# Editing a nanobody against a DUF3791 protein

The target is a DUF3791 domain-containing protein from Bacteroidales, or possibly one domain of it, and the binder is a 113-residue nanobody. Structures and outcomes here are computed rather than measured: each change in binding reflects how a prediction rates that variant's interface.

Target sequence: MPVTEEELKTIFASSCIESAARAIGCPASEMYLRMKRINLIENYIWEFYDVLHTQSRVYVTEDILKTLDIWEKKAGINH

Starting nanobody: QVQLQESGGGLVQPGGSLRLSCAASGTDLSLGLLGWYRQAPGKERELVASIFSSGSAGYAESVEGRFTISRDNVKNTLYLQMNSLKPEDTAMYYCRDFATLSWGQGTQVTVSS

A model of the two together, with the target as the first chain:
């Protein structure tokens, strides 16, 4: 049966969290909480699924990590 | 303050060409995903072209082969080269910096004979 767009976005977001965590050497659960706190999952990864999912894992991961840093700084969160 | 300013729009005949520019201040365009959107009267904004910091670009099917997105990191400027323009390309064109969720004010492109 066909996979819904919501299911595709969920799978993609999960893979993005894991790739970002691996890239900086932290547990995926820690990366999830960092992204959740500033709503990066829904407001960036989910919102721009159509653009992001077509690109290589390496470049998407780099973009997401840069965006995470920018949004954390705007929110006054330092790590 | 992030400011994005589009330019280069105008009136052009079908088959013509235009080059749009988006100059930025308050943000470094070299660092992230950028895009060009367009909005025709009565329609929602649609993504036309995107470019990653790697230089990898994507295009809407309706413009692929005719439009080219590019970035000049020294000038902190995003470009859209539009060739073989058609009446259906008539729209307000906006640049976007994805990481800051910023938009420019737009530049009008009108294609008619």
């Amino acid at each position: 049966m066909p996979v819904t767009e919501e299911e595709l976005k969920t799978i993609f977001a999960s893979s993005c969290i894991e790739s970002a965590a691996r890239a900086i050497g932290c547990p995926a659960s820690e990366m999830y909480l960092r992204m959740k706190r500033i709503n990066l999952i829904e407001n960036y990864i989910w919102e721009f699924y159509d653009v992001l999912h077509t690109q290589s894992r390496v470049y998407v991961t780099e973009d997401i990590l840069k965006t995470l840093d920018i949004w954390e700084k705007k929110a006054g969160i330092n790590h | 303050q992030v400011q994005l300013q589009e330019s280069g729009g105008g009136l052009v005949q079908p088959g013509g060409s235009l080059r749009l520019s988006c100059a930025a201040s308050g943000t470094d365009l070299s660092l992230g995903l950028l895009g060009w959107y367009r909005q025709a009267p009565g329609k929602e904004r649609e993504l036309v072209a995107s470019i990653f910091s790697s230089g990898s670009a994507g295009y809407a099917e309706s413009v692929e082969g005719r439009f080219t997105i590019s970035r000049d990191n020294v000038k902190n400027t995003l470009y859209l080269q539009m060739n073989s323009l058609k009446p259906e390309d008539t729209a307000m064109y906006y640049c976007r910096d994805f990481a800051t969720l910023s938009w420019g004010q737009g530049t009008q492109v009108t294609v008619s004979s």

Residues are numbered sequentially along each chain, without an antibody numbering scheme.

The starting design sits on a mostly helical surface. In CDR2, F52 lies against target L52, Q55, Y59, V60 and D63, while S54 meets target Y59 and S56 hydrogen-bonds to target Q55. In CDR3, R96, F98 and L101 gather around target F48, and L101 and the A99 backbone reach target W71. CDR1 makes backbone hydrogen bonds from L31 to target K66 and from L33 to target D63. Both L33 and framework L47 rest on target V51.

Each variant is built on the best design so far, called the baseline, and compared with it. Edited residues always belong to the binder.

## The loops over target F48, V51 and Y59

The first variant makes S50->T and S54->Q in CDR2, where S50 grazes target V51 and S54 rests on target Y59. Carrying both, the binder is predicted to bind worse than the baseline. No reliable pose emerges, so contacts cannot say which edit is responsible.

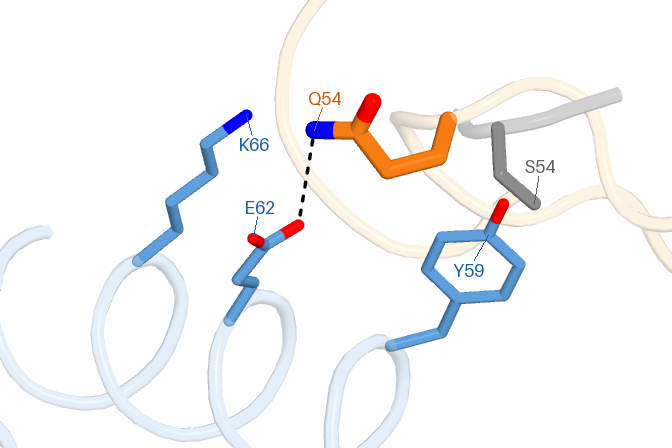
S54->Q near target Y59, E62 and K66, with the old side chain gray, the new one orange and target residues blue. In every panel, a dashed line is a polar contact in that particular model; the description keeps to bonds found in a majority of the models.

S54->Q is now paired with F98->V, replacing a CDR3 ring that lies on target F48. Next to the baseline, this variant is predicted to bind better. Q54 keeps target Y59, while V98 contacts target Y44 and F48 and makes a backbone hydrogen bond to W71. Binder L33 trades target V51 and D63 for Y44 and F48, binder Y37 bonds to target E47, and binder R96 loosens from target F48. The smaller valine may let the loops settle around the target's aromatics, though its effect is not isolated. Both edits enter the baseline.

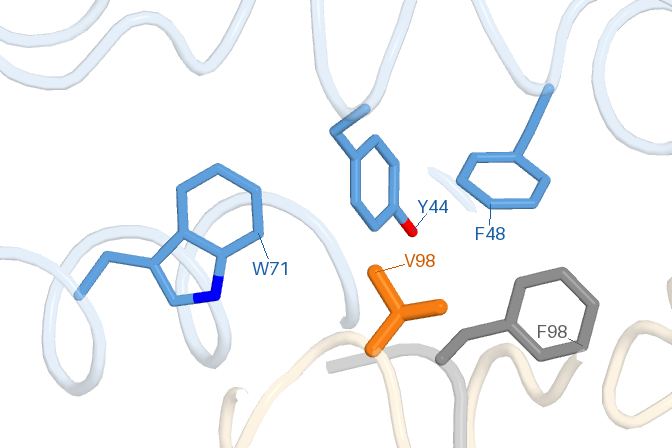
F98->V beside target Y44, F48 and W71.

L31->A shortens a CDR1 residue that brushes target K66, and S50->H enlarges one that now sits against target F48. The pair classifies as strongly affinity-reducing in the prediction. The binder finds no dependable placement. A histidine ring may be too bulky beside target F48, but the lost leucine could also matter.

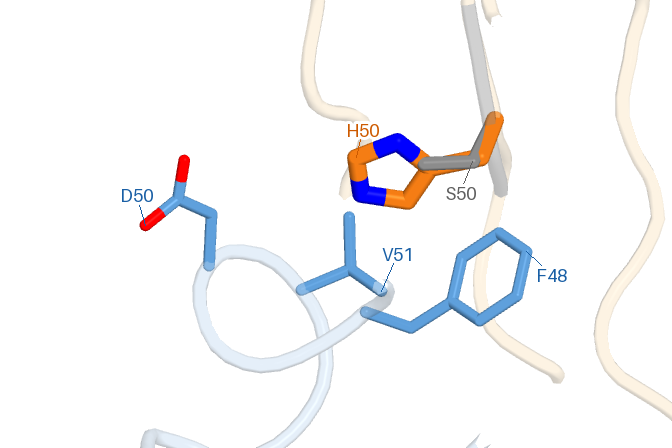
S50->H near target F48, D50 and V51, with the variant laid onto the earlier design's pose.

In CDR2, S53->N changes a residue without a steady contact, and S56->P replaces one that touches target V51 and Q55 and bonds to the V51 backbone. The bottom line is improved predicted binding. N53 skims target Y59, P56 skims target V51, T54 and Q55, and binder Q54 leaves target Y59. These lighter contacts do not explain the gain; proline may stiffen the loop in a useful shape. Both edits are carried forward.

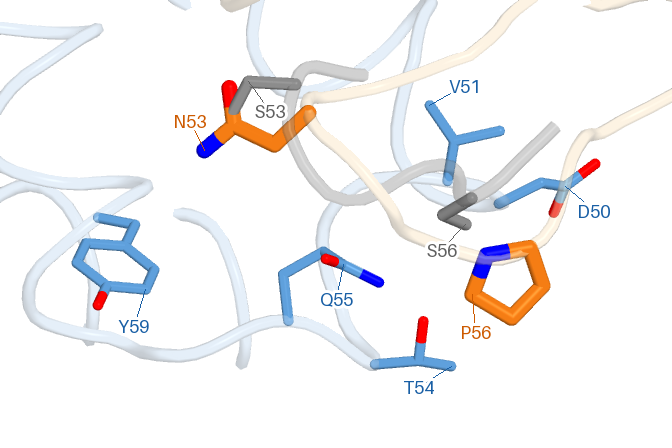
S56->P and S53->N with target D50, V51, T54, Q55 and Y59.

## Around target Q55, D63 and K74

G32->E in CDR1 and G55->S in CDR2 add side chains where glycines lightly touch target D63 and Q55, respectively. The computed expectation is that they weaken binding greatly. E32 forms a salt bridge with target K66 but sits near the like-charged D63, and S55 presses on target Q55. Binder F52 loses target V60, and binder T100 loses its backbone bond to target K74. Repulsion or crowding may outweigh the salt bridge.

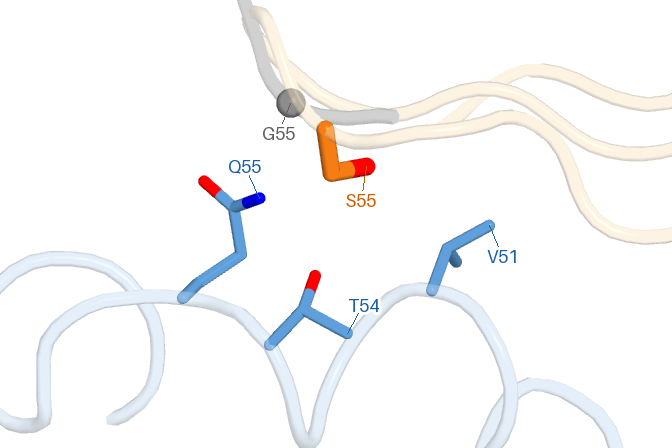
G55->S next to target V51, T54 and Q55.

P56->L replaces the proline skimming target V51, T54 and Q55, while T100->E changes the CDR3 residue whose backbone bonds to target K74. Predicted affinity stands below the baseline's. L56 only grazes target V51 and Q55, and E100 only grazes target I70 and K74, forming no salt bridge. The backbone bonds from binder 98 and 100 disappear, apparently with little in return.

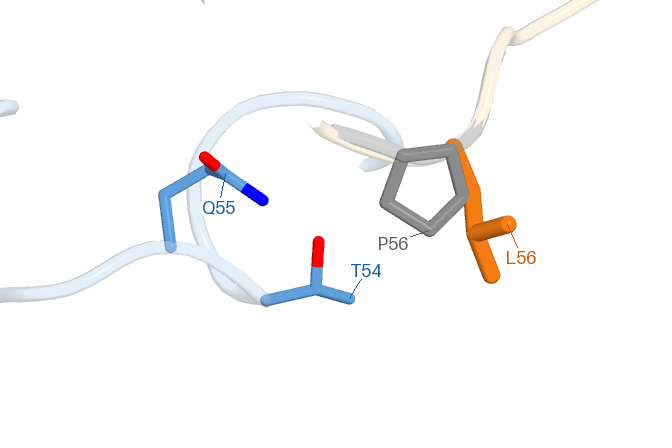
P56->L near target T54 and Q55.

N53->S undoes the asparagine near target Y59, and R96->Y replaces a CDR3 arginine in light contact with target E47 and F48. With these edits, the binder is predicted to bind far worse. Y96 lies on target F48 and binder L31 gains a backbone bond to target K66, but S53 has no steady partner and binder A99 leaves target T67. The ring may displace CDR3, and removing a positive charge near target E47 could also cost something.

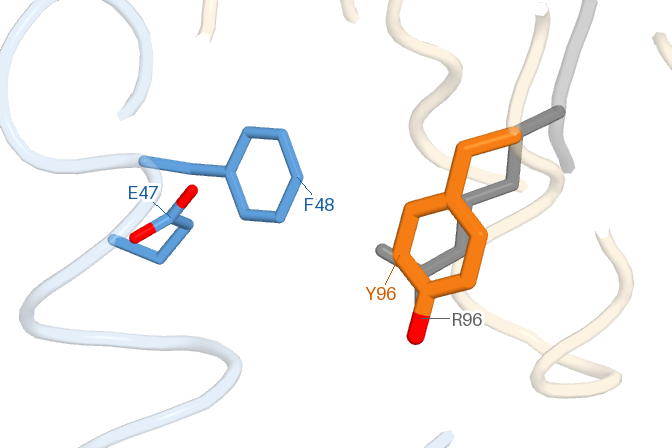
R96->Y beside target E47 and F48.

## The aromatic patch and its neighbors

I51->P alters a CDR2 residue that brushes target V51. With it comes V98->T, at the valine that contacts target Y44 and F48 and bonds to W71. Against the baseline, the variant is modelled as binding much worse, and its pose is unresolved. Proline could distort the strand entering CDR2, while threonine brings a hydroxyl to a hydrophobic contact; either might suffice.

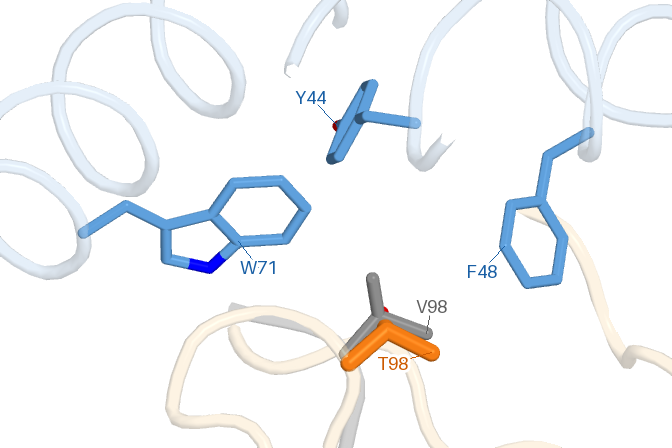
V98->T near target Y44, F48 and W71, with the variant laid onto the earlier design's pose.

L33->P replaces the CDR1 leucine on target Y44 and F48, alongside N53->S at the light contact with target Y59. The prediction classes this pair as strongly affinity-reducing. No trustworthy pose is available to interpret, though proline's restricted backbone may suit CDR1 poorly.

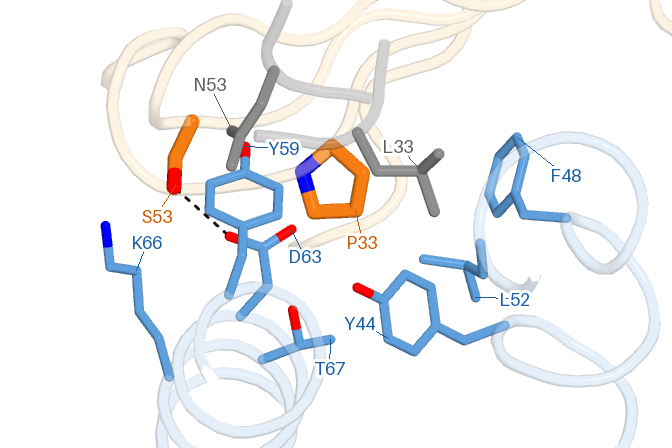
L33->P and N53->S with target Y44, F48, L52, Y59 and D63.

L33->P is next combined with A99->V, at a CDR3 alanine that touches target T67 and bonds through its backbone to W71. The computed result is much poorer binding. The binder shifts: P33 meets target Y44, F48 and W71, and V99 moves to target K74. Binder N53 gains a backbone bond to target D63, but binder F52 abandons target Q55, Y59 and V60 for Y44 and F48. The new contacts apparently cannot replace F52's original seat.

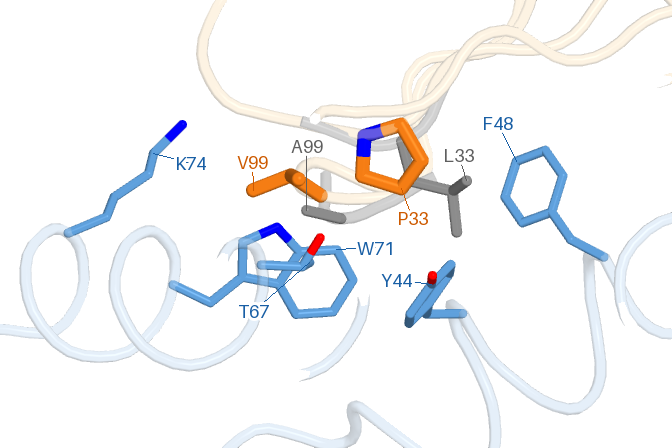
L33->P and A99->V with target Y44, F48, T67, W71 and K74, the old binder laid onto the new pose.

The same leucine and alanine now become L33->M and A99->S. My reading of the prediction is that they weaken binding. M33 reaches target V51 and L52 as well as Y44 and F48, while S99 keeps the bond to target W71 but loses T67. Methionine's flexibility or serine's polarity may offset the wider reach.

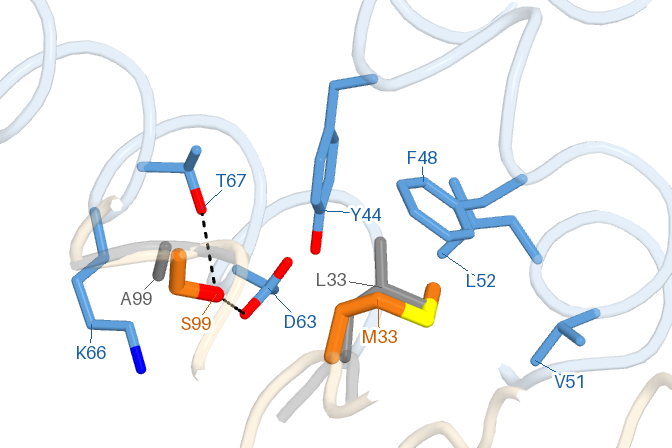
L33->M and A99->S among target Y44, F48, V51, L52 and T67.

G55->S, at the glycine grazing target Q55, is joined by L101->Y, at the CDR3 leucine on target W71 and K74. Modelled affinity falls below the baseline's. S55 leans on target Q55 and Y101 keeps the leucine's partners, but binder T100 loses its backbone bond to target K74. That loss also accompanied the earlier G55->S variant, so tyrosine need not be its cause.

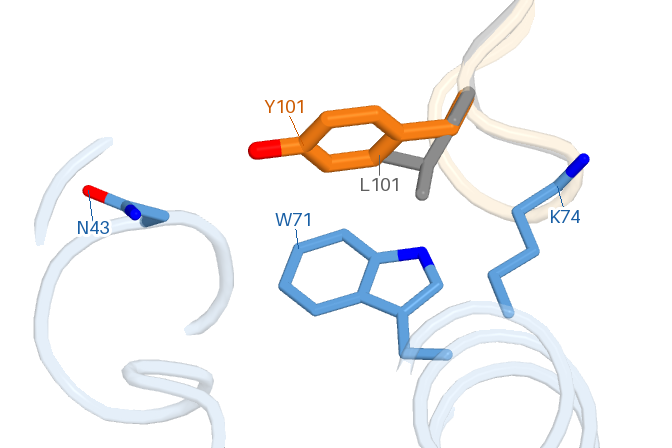
L101->Y near target N43, W71 and K74.

P56->L and A57->F enlarge adjacent CDR2 residues that both brush target V51, with P56 also near target T54 and Q55. Carrying them, the binder is expected to bind far worse. The pose moves: L56 contacts target V51, Q55 and Y59, with a backbone bond to Y59, while F57 finds no steady partner. Binder L33 reaches target W71, and binder F52 again swaps target Q55, Y59 and V60 for Y44 and F48. The added bulk may push CDR2 out of register.

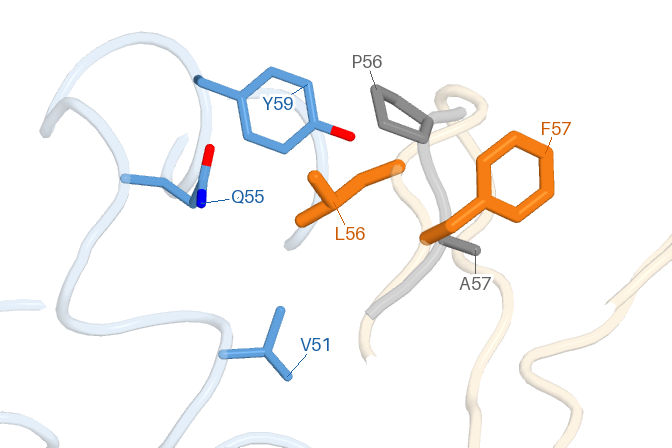
P56->L and A57->F with target V51, Q55 and Y59, the old binder laid onto the new pose.

## Between target Y44, D50 and Y59

L33->V shortens the leucine on target Y44 and F48, and G58->S changes a CDR2 glycine that grazes target V51. Compared with the baseline, this variant is predicted to bind better. V33 contacts target Y44, F48, V51 and L52 and makes a backbone hydrogen bond to Y44. S58 bonds to target D50 and binder N53 settles on target Y59, although binder Y37 loses target E47. Compact valine may allow a closer approach while serine supplies a polar partner for the aspartate. Both join the baseline, sharing the credit.

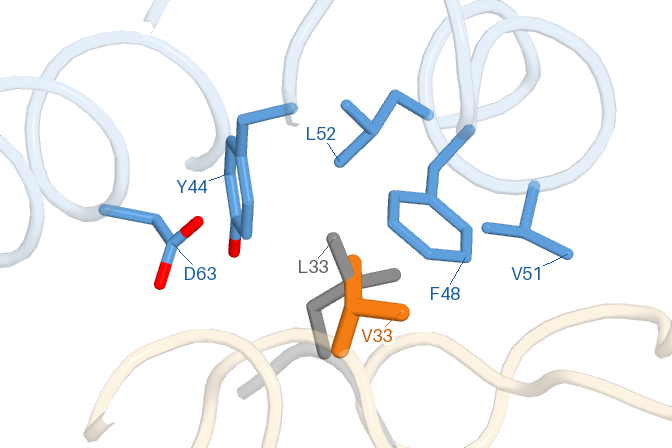
L33->V among target Y44, F48, V51, L52 and D63.

In CDR1, L31->F replaces a leucine skimming target Y59 and D63, and G32->R a glycine skimming target Y44 and D63. The predicted classification is affinity-reducing. F31 rests on target Y59, but R32 only brushes target D63, K66 and I70. Binder G55 gains a backbone bond to target Q55, while binder N53 loosens from target Y59 and the backbone bonds from binder V33 and V98 vanish. Both charges have now fared poorly at 32, which may point to limited room.

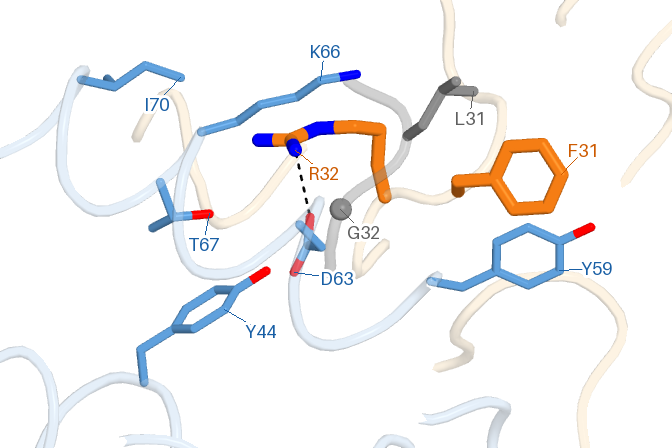
G32->R and L31->F near target Y44, Y59, D63, K66 and I70.

F52->M replaces the ring nestled among target V51, L52, Q55, Y59, V60 and D63, and V98->I enlarges the valine on target Y44 and F48. The prediction comes down to poorer binding. I98 keeps valine's contacts, and M52 adds a backbone bond to target Q55 but misses V60. Binder P56 gains target T54, while binder V33 loses its bond to target Y44. Methionine probably fills this site less fully than a ring.

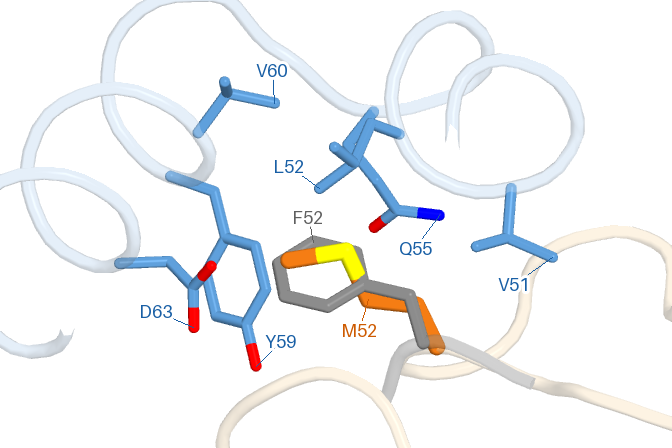
F52->M among target V51, L52, Q55, Y59, V60 and D63.

I51->V trims the binder isoleucine that brushes target V51, and N53->F replaces an asparagine that now both touches and hydrogen-bonds to target Y59. The computed expectation is much weaker binding. The new valine's contact stays light, and F53 lies on target Y59 without the hydrogen bond. The backbone bonds from binder V33 and V98 also go, suggesting a disturbance beyond CDR2.

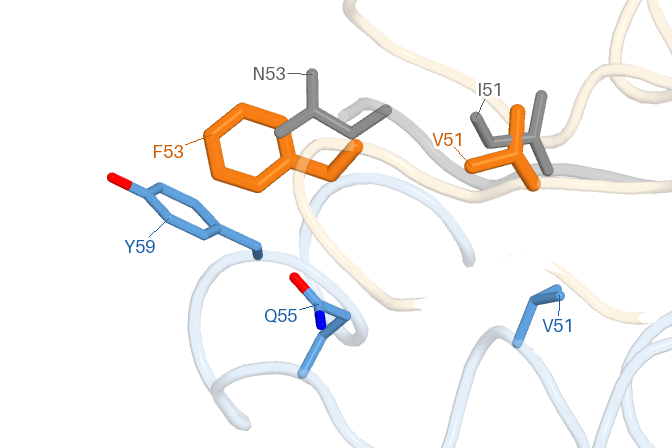
N53->F and I51->V near target V51, Q55 and Y59.

V33->P changes the valine bonded to target Y44 and touching F48, V51 and L52, while S50->A removes a hydroxyl beside target F48. Predicted affinity stands far below the baseline's. A50 keeps target F48, but the binder slides, putting P33 against target Y44, F48, T67 and W71 and binder L31 against target I70, W71 and K74. Binder F52 loses target V51, Q55 and V60. Every variant with proline at 33 moves or lacks a clear pose, which implicates that backbone constraint.

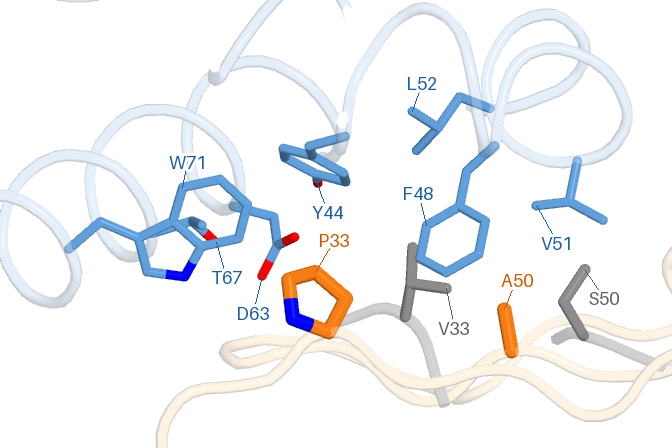
V33->P and S50->A with target Y44, F48, V51, L52, T67 and W71.

S50->T adds a methyl group beside target F48, and L101->T shortens the leucine on target W71 and K74. With both, the binder is predicted to bind worse than the baseline. T50 stays on target F48, but T101 retains only target K74. Binder G55 gains a backbone bond to target Q55, while those from binder V33 and V98 are lost. Threonine seems too short and polar to cover the tryptophan, though S50->T may contribute.

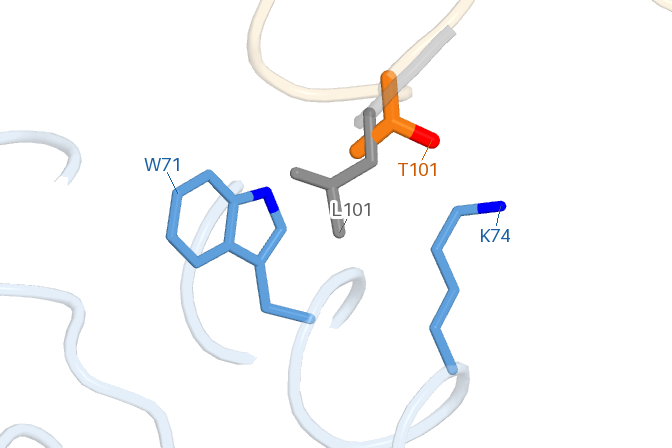
L101->T beside target W71 and K74.

## The whole interface

The best design carries L33->V, S53->N, S54->Q, S56->P, G58->S and F98->V. It is predicted to bind far better than the start, with a confidently modelled interface.

Final nanobody: QVQLQESGGGLVQPGGSLRLSCAASGTDLSLGVLGWYRQAPGKERELVASIFNQGPASYAESVEGRFTISRDNVKNTLYLQMNSLKPEDTAMYYCRDVATLSWGQGTQVTVSS

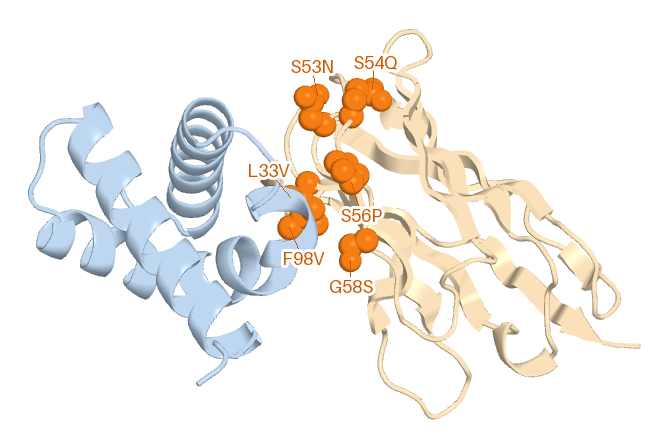
The final complex, with the target pale blue, the binder pale orange and side chains that differ from the start as orange spheres.

Because edits came in pairs, preferences at single positions remain inferences. Over target Y44, F48 and W71, the predictions favor compact hydrophobic side chains: valine at binder 33 and 98, alanine at 99 and leucine at 101, supported by L47 and a small S50. Backbone hydrogen bonds from binder 33 to target Y44 and from 98 and 99 to target W71 accompany this fit.

In CDR2, they favor phenylalanine at 52, seated between target V51, L52, Q55, Y59, V60 and D63. Small polar residues flank it, with asparagine at 53 bonding to target Y59 and serine at 58 to target D50, and proline at 56 may hold the loop's shape.

The predictions disfavor proline at binder 33, replacing the glycines at 32 and 55, extra bulk at 50, 56 or 57, and polar replacements at 98, 99 or 101. Added contacts do not appear to pay when they unseat binder F52 or cost the backbone hydrogen bonds.